The target was a sulfurtransferase, or one domain of it: MTQDQTLNDSHQQNKAIEQDDEGYLLDLESWTETIANAIAQGEGITLGAEHWEIIYLLRRFYEEYGISPVIRVLVKTVKEELGADKGNSIYLMQLFPGSPAKLAAKIAGLPKPTNCL

The starting nanobody, numbered sequentially along its chain, was: QLQLVESGGGLVQAGGSLRLSCTASGSSFKMGWFRQGPGKEREFVASIRPLFGRTYYVDSVKGRFTISRDNAKNTLYLQMNSLKSEDTAVYYCAASTLLYDDEYDHWGKGTRVTVSS

Structure prediction before any mutation:
Amino acid sequence: MTQDQTLNDSHQQNKAIEQDDEGYLLDLESWTETIANAIAQGEGITLGAEHWEIIYLLRRFYEEYGISPVIRVLVKTVKEELGADKGNSIYLMQLFPGSPAKLAAKIAGLPKPTNCL
Amino acid sequence: QLQLVESGGGLVQAGGSLRLSCTASGSSFKMGWFRQGPGKEREFVASIRPLFGRTYYVDSVKGRFTISRDNAKNTLYLQMNSLKSEDTAVYYCAASTLLYDDEYDHWGKGTRVTVSS
Repeated sequence: MTQDQTLNDSHQQNKAIEQDDEGYLLDLESWTETIANAIAQGEGITLGAEHWEIIYLLRRFYEEYGISPVIRVLVKTVKEELGADKGNSIYLMQLFPGSPAKLAAKIAGLPKPTNCL
Repeated sequence: QLQLVESGGGLVQAGGSLRLSCTASGSSFKMGWFRQGPGKEREFVASIRPLFGRTYYVDSVKGRFTISRDNAKNTLYLQMNSLKSEDTAVYYCAASTLLYDDEYDHWGKGTRVTVSS
């Protein structure tokens, strides 16, 4: 019955993750690491320690500045906070292929990147 | 608009310790300490990033100086241990208020540190 979903919860979503047409989380306050893993799996990414480091850096950036950074600002921020070996486009592209700033923001449960500062 | 006020300088014997403070009147993207010794150009001492608190030090102070920040008080600290006569300088607090710029654009008036042998 409704308890039958407890053993199968790993195979199905407990509740549909509400995302916009581009894949950004509609209710930013509902974000959890479980939601982050689900969004990442939908993009073909298994989150490891290096991914989580960027994800939480982005969440701290949003808490402090109220925006999600575009790629140029993200690269600079990673370089300054985590070092030059991580603060470059190649590293970020390996972790978040395609559009690193957009993809990382989606997984981090943050709004679409903007230069509005 | 951002104002930086240093304190904690003074006269101390070699091998001694001092703690410098810098109170900021507003938000910034990074903060640091610089110093200018007698007859010398201003040099970088230490900096701290606002998100994860990564620290950077000039080689001559590594292991002796510790930079830290209290975000609740908007206060930057420099704990200076094992002071040497070469550390004699006016110490300046600096901050960057521009998200996209690497420059420190706000400076305090400085606090004098004199290390006697």

All structures and binding effects described here were computed, and none was measured.

The first variant carried p.Arg54Tyr in the nanobody's second binding loop, CDR2. The arginine had rested against target Glu81 and hydrogen-bonded to the backbone of target Leu82. This mutation was predicted to be harmful. No reliable pose emerged, but arginine can donate hydrogen bonds to the exposed carbonyls at a helix end like this one, and tyrosine was probably a poor substitute.

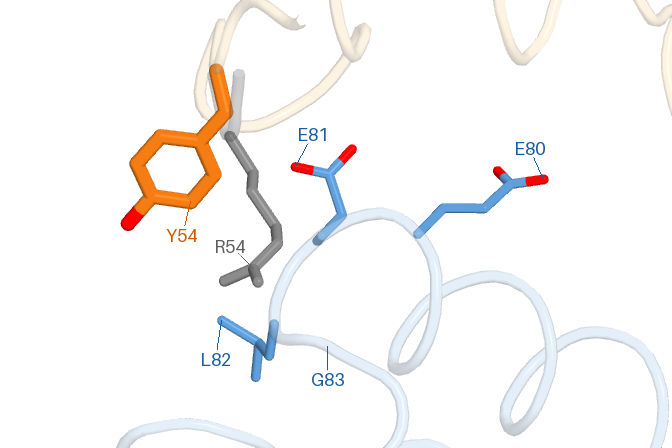
The p.Arg54Tyr site, with the old side chain in gray, the new one in orange, and target Glu80, Glu81, Leu82 and Gly83 in blue. Only one of the repeated predictions is pictured each time, with dashes for its possible hydrogen bonds; a bond that most other predictions lack is treated as absent in the text.

With p.Arg54Phe, the same arginine beside target Glu81 and Leu82 gave way to a purely hydrophobic ring. The prediction was a harmful effect relative to the starting design. The complex could not be modelled with confidence, though the loss of both charge and side-chain hydrogen bonding was a plausible cause.

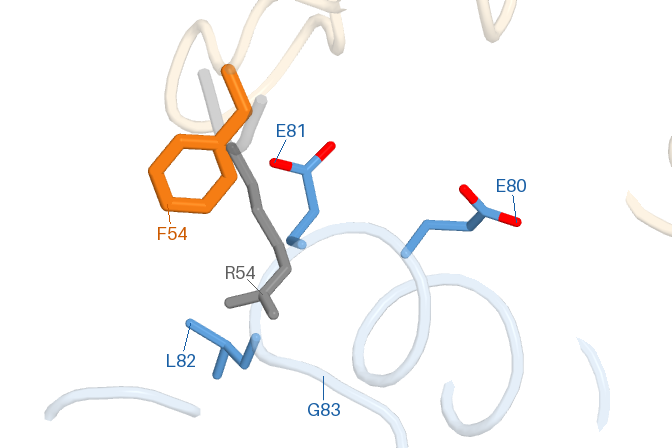
Mutation p.Arg54Phe beside target Glu80, Glu81, Leu82 and Gly83.

A broader change to CDR2 combined p.Arg49Lys, p.Pro50Asn and p.Arg54Tyr. Arg49 had lain against target Glu80 and Glu81, forming a salt bridge with the former, Pro50 had grazed target Arg60, Tyr65 and Glu81, and Arg54 had held the helix end. Together the mutations were predicted to be harmful. The pose was uncertain, and because p.Arg54Tyr had already fared badly alone, little could be inferred about its companions.

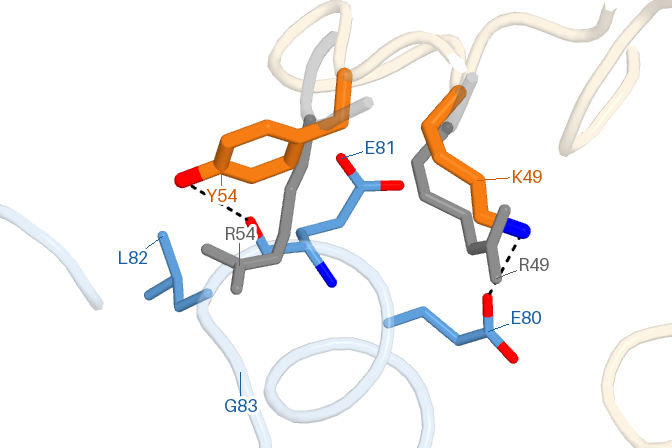
Mutations p.Arg54Tyr and p.Arg49Lys with target Glu80 through Gly83.

In CDR3, p.Leu99Ile reshaped a side chain that had touched target Phe61, Val73 and Leu117. It was predicted to be helpful, and this variant became the working design. The isoleucine lay against target Val73 and Lys76. Branching closer to the backbone may have suited the surface of that helix, or steadied the loop, while preserving hydrophobic character.

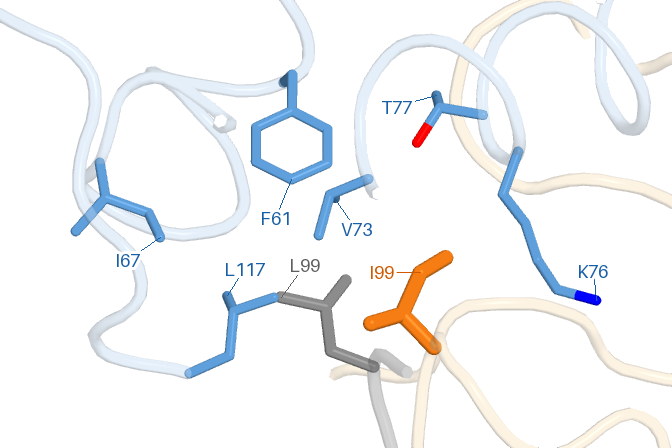
Mutation p.Leu99Ile among target Phe61, Val73, Lys76 and Leu117.

The next variant brought together p.Phe29Tyr, p.Arg49Asn and p.Tyr56Asn. Phe29, in CDR1, had leaned on target Tyr65 and Leu117, while Arg49 had paired with the charge of target Glu80 and Tyr56 had hydrogen-bonded to that residue's backbone. The set was predicted to be very harmful and was dropped. No dependable contacts could be read from the model. Disturbing both links to Glu80 might have mattered, but the effects could not be separated.

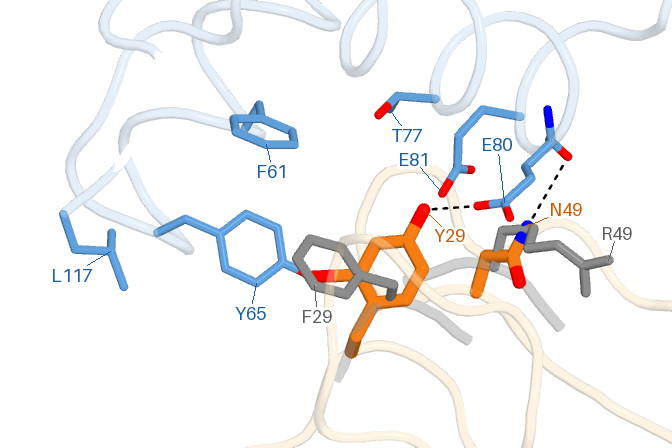
Mutations p.Phe29Tyr and p.Arg49Asn near target Tyr65, Glu80, Glu81 and Leu117.

Mutation p.Pro50Thr replaced a CDR2 proline that only brushed target Tyr65 and Glu81. A strongly harmful effect was predicted, and the nanobody had no well-defined placement. Such light contacts did not explain the result. Proline restricts the backbone, so it may have shaped the turn that presented the nanobody's Leu51 and Phe52 to the target.

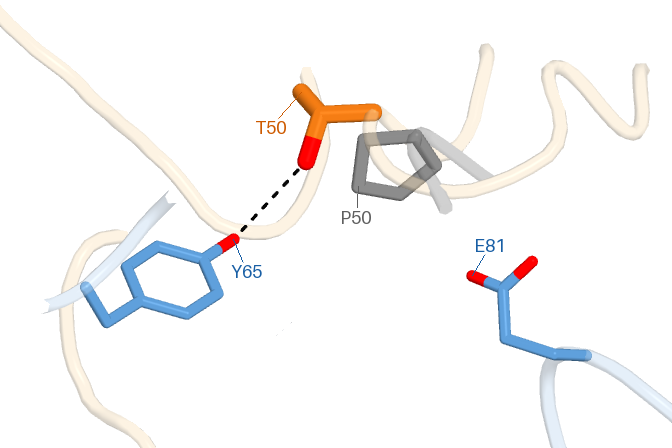
Mutation p.Pro50Thr with target Tyr65 and Glu81.

In CDR1, p.Ser28Asp altered a residue joined to target Tyr65 by a backbone hydrogen bond. The aspartate was predicted to be very harmful, so the serine stayed. Without a trustworthy pose the cause remained open, although an added negative charge could have been unwelcome on approach to a target surface bearing Glu64, Glu80 and Glu81.

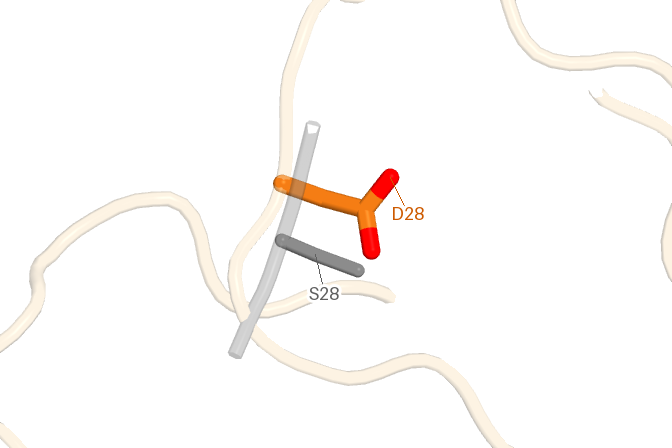
The p.Ser28Asp site, with no target residue near enough to be drawn.

Another variant spanned the three loops with p.Ser28Thr, p.Gly53His and p.Asp102Gln. Ser28 had made the backbone bond with target Tyr65, and Gly53 had skimmed target Glu81. Asp102 had formed a salt bridge with target Lys76 while sitting near the like charge of target Glu80. Predicted to be helpful, the combination became the working design.

Thr28 kept the hydrogen bond, His53 remained peripheral, and Gln102 had no lasting partner. Elsewhere in the nanobody, Ser27 lost a hydrogen bond to target Glu64, and Phe29 moved from target Tyr65 and Leu117 to Lys76, Thr77 and Glu80. Relief of repulsion or this repacking may have outweighed the lost salt bridge, but no single mutation could be credited.

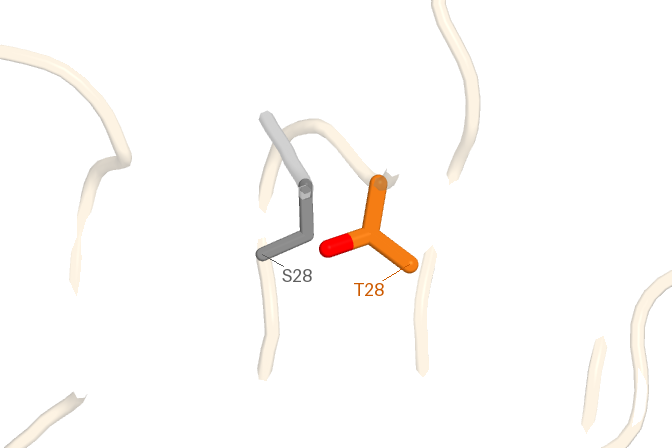
The p.Ser28Thr site, with no target residue within drawing range.

Mutation p.Lys30His changed a CDR1 lysine that had lain along target Glu80 and formed a salt bridge with it. The exchange was predicted to be harmful. Histidine still touched Glu80, but the salt bridge disappeared, as did a backbone hydrogen bond between nanobody Thr97 and target Lys76. Being shorter and mostly uncharged, histidine probably could not complement the carboxylate as lysine had.

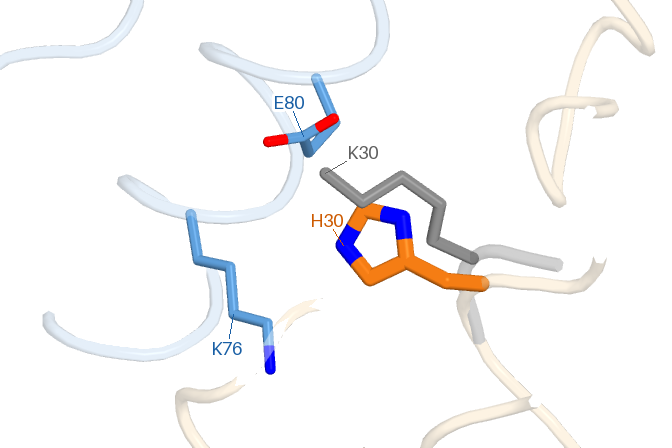
Mutation p.Lys30His beside target Lys76 and Glu80.

Tried alone, p.Phe29Tyr added a hydroxyl to the ring that now rested on target Lys76, Thr77 and Glu80. Its predicted effect was harmful. The tyrosine touched target Tyr65, Thr77 and Glu80 and hydrogen-bonded to Glu81, and nanobody Ile99 reached target Phe61. However, nanobody Leu51 and Asn71 lost their respective packing and hydrogen bond with target Glu64, and nanobody Thr97 lost its bond to target Lys76. Accommodating the hydroxyl apparently cost more than the new bond returned.

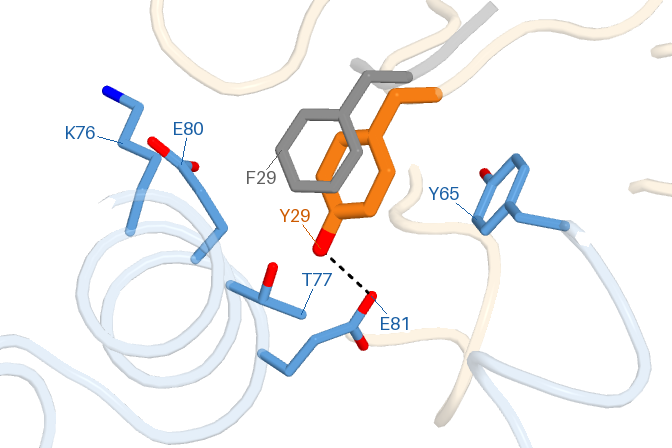
Mutation p.Phe29Tyr among target Tyr65, Lys76, Thr77, Glu80 and Glu81.

In CDR3, p.Glu103Leu removed a negative charge that had sat close to target Glu80. This was predicted to be harmful, and the glutamate was retained. Leucine found no steady contact, nanobody Phe29 parted from target Lys76, and target Glu64 again lost its packing with nanobody Leu51 and its bond to Asn71. The glutamate may have supported the loop arrangement in a way that outweighed any repulsion.

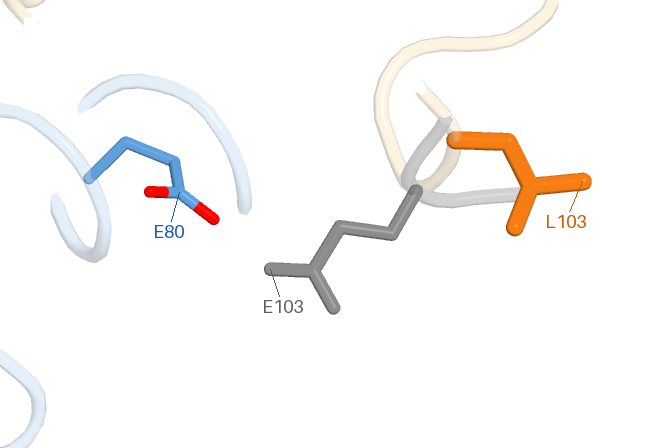
Mutation p.Glu103Leu with target Glu80.

Mutation p.Arg49Gly removed a CDR2 side chain that had engaged target Glu80 through packing, a salt bridge and a hydrogen bond to its backbone. The change was predicted to be helpful and entered the working design. Glycine scarcely reached target Glu80 and Glu81, but nanobody Pro50 settled against Glu81 and nanobody Leu98 gained a backbone hydrogen bond with target Arg72. The nanobody's Glu103 was no longer close to target Glu80, while its Leu51 left target Leu57. Less bulk or greater backbone freedom perhaps let the loops seat better, with nanobody Lys30 still answering the charge of Glu80.

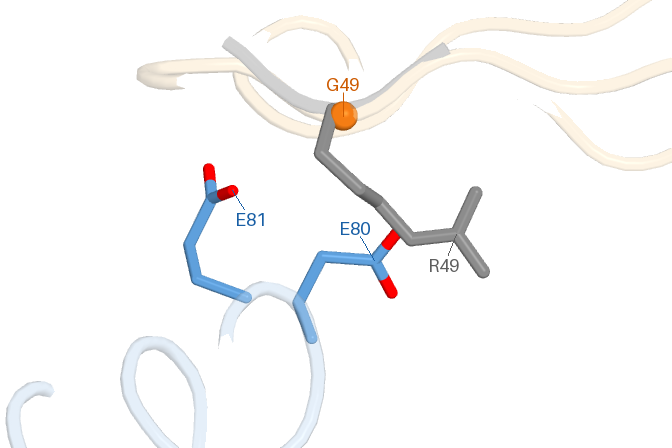
Mutation p.Arg49Gly next to target Glu80 and Glu81.

The mutations p.His53Ala, p.Arg54Lys and p.Thr97Glu came as a group. His53 had lightly touched target Glu81, Arg54 had hydrogen-bonded to that residue's backbone, and Thr97 had just reached target Lys76. The group was predicted to be harmful. Ala53 had no stable contact and Lys54 only grazed Glu81, whereas Glu97 made a backbone hydrogen bond with Lys76. Nanobody Leu98 switched its backbone bond from target Arg72 to Lys76, and nanobody Leu51 regained target Leu57. Loss of the arginine's bond would fit the earlier results at position 54, though this variant did not isolate it.

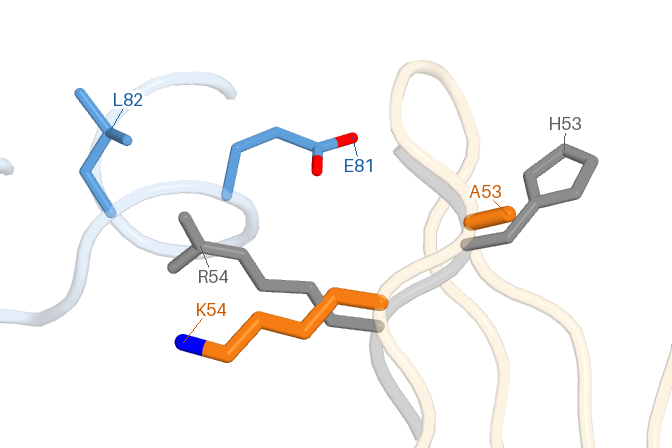
Mutations p.Arg54Lys and p.His53Ala with target Glu81 and Leu82.

A further variant joined p.Lys30Tyr, p.Leu51Ala and p.Tyr56Arg. Lys30 had supplied the salt bridge to target Glu80, and Leu51 had nestled among target Arg60, Phe61, Glu64 and Glu81, with a backbone hydrogen bond to Glu81. Tyr56 by then had no regular partner. The predicted effect was severely harmful, and no credible pose was obtained. Losing the charge pair, the hydrophobic packing or both could have been responsible.

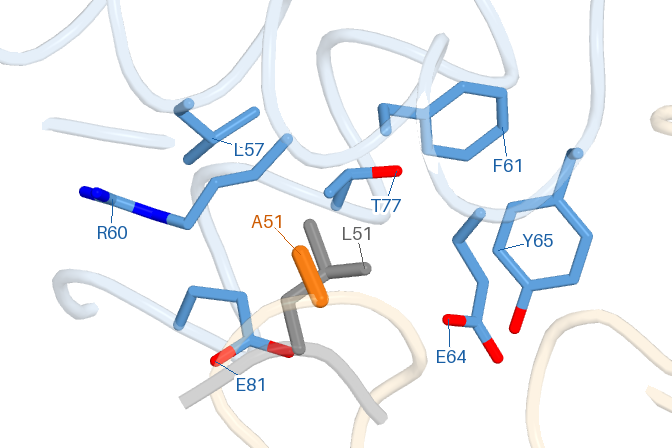
Mutation p.Leu51Ala amid target Leu57, Arg60, Phe61, Glu64 and Glu81.

With p.Leu51Phe, a larger side chain replaced the leucine lodged among target Arg60, Phe61, Glu64 and Glu81. It was predicted to be very harmful, and leucine was kept. The new contacts could not be established, but a rigid ring may have been too bulky for this space between target helices.

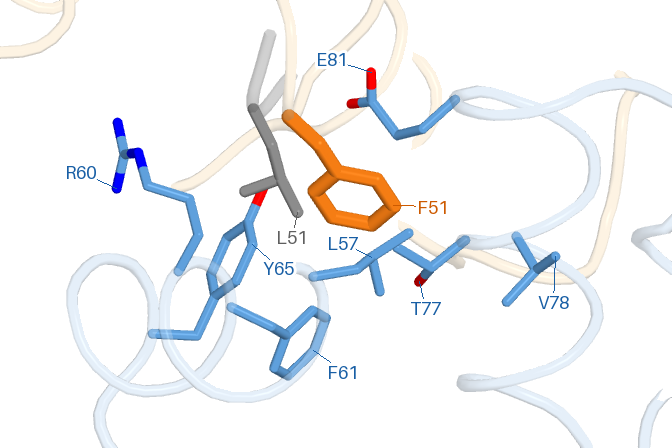
Mutation p.Leu51Phe laid onto the earlier design's pose, with target Leu57, Arg60, Phe61, Val78 and Glu81.

Mutation p.Arg54Ser put a small polar residue in place of the arginine bonded to the backbone of target Glu81. A markedly harmful effect was predicted, leaving the working design unchanged. The binding geometry was unresolved. Serine can donate a hydrogen bond, but it presumably lacked the reach and charge that suited arginine to this helix end.

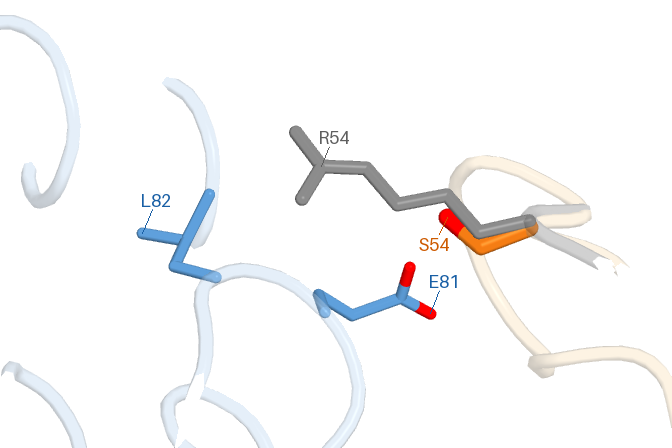
Mutation p.Arg54Ser beside target Glu81 and Leu82.

The best design overall carried p.Ser28Thr, p.Arg49Gly, p.Gly53His, p.Leu99Ile and p.Asp102Gln. It was predicted to be far better than the start, with moderate confidence in its modelled interface. Its sequence was: QLQLVESGGGLVQAGGSLRLSCTASGSTFKMGWFRQGPGKEREFVASIGPLFHRTYYVDSVKGRFTISRDNAKNTLYLQMNSLKSEDTAVYYCAASTLIYDQEYDHWGKGTRVTVSS

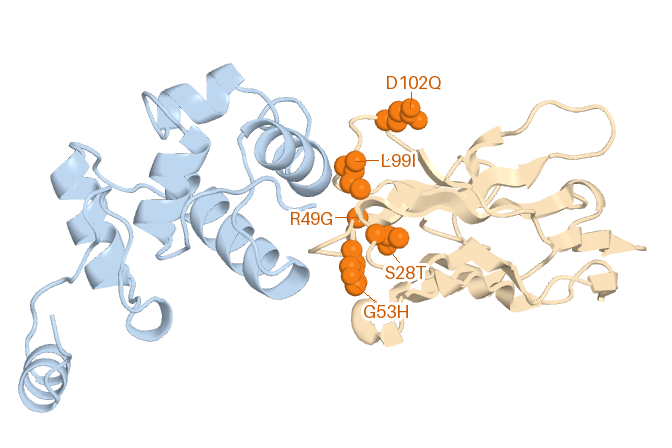
The whole final complex, with the target in pale blue, the nanobody in pale orange, and side chains that differ from the start as orange spheres.

The predictions favored a nanobody that gripped the target's acidic helix end with Lys30 paired to target Glu80, Arg54 bonded to the backbone of target Glu81, and Phe29 laid across target Lys76, Thr77 and Glu80. In CDR2 they preferred glycine to arginine at 49, proline at 50 and leucine at 51, where Leu51 and Phe52 together covered target Leu57, Arg60, Phe61, Glu64 and Glu81. Nanobody Thr28 and Asn71 added hydrogen bonds to target Tyr65 and Glu64. In CDR3, aliphatic Leu98 and Ile99 shared the target patch of Phe61, Tyr65 and Leu117, Tyr100 made a backbone bond with target Lys76, and Asp101 paired with target Arg72.

On the nanobody, the predictions disfavored aromatic or short side chains at 54, phenylalanine at 51, threonine at 50, aspartate at 28, tyrosine at 29, histidine at 30 and leucine at 103. They appeared to reward the joint fit of the loops more than any one added hydrogen bond or salt bridge.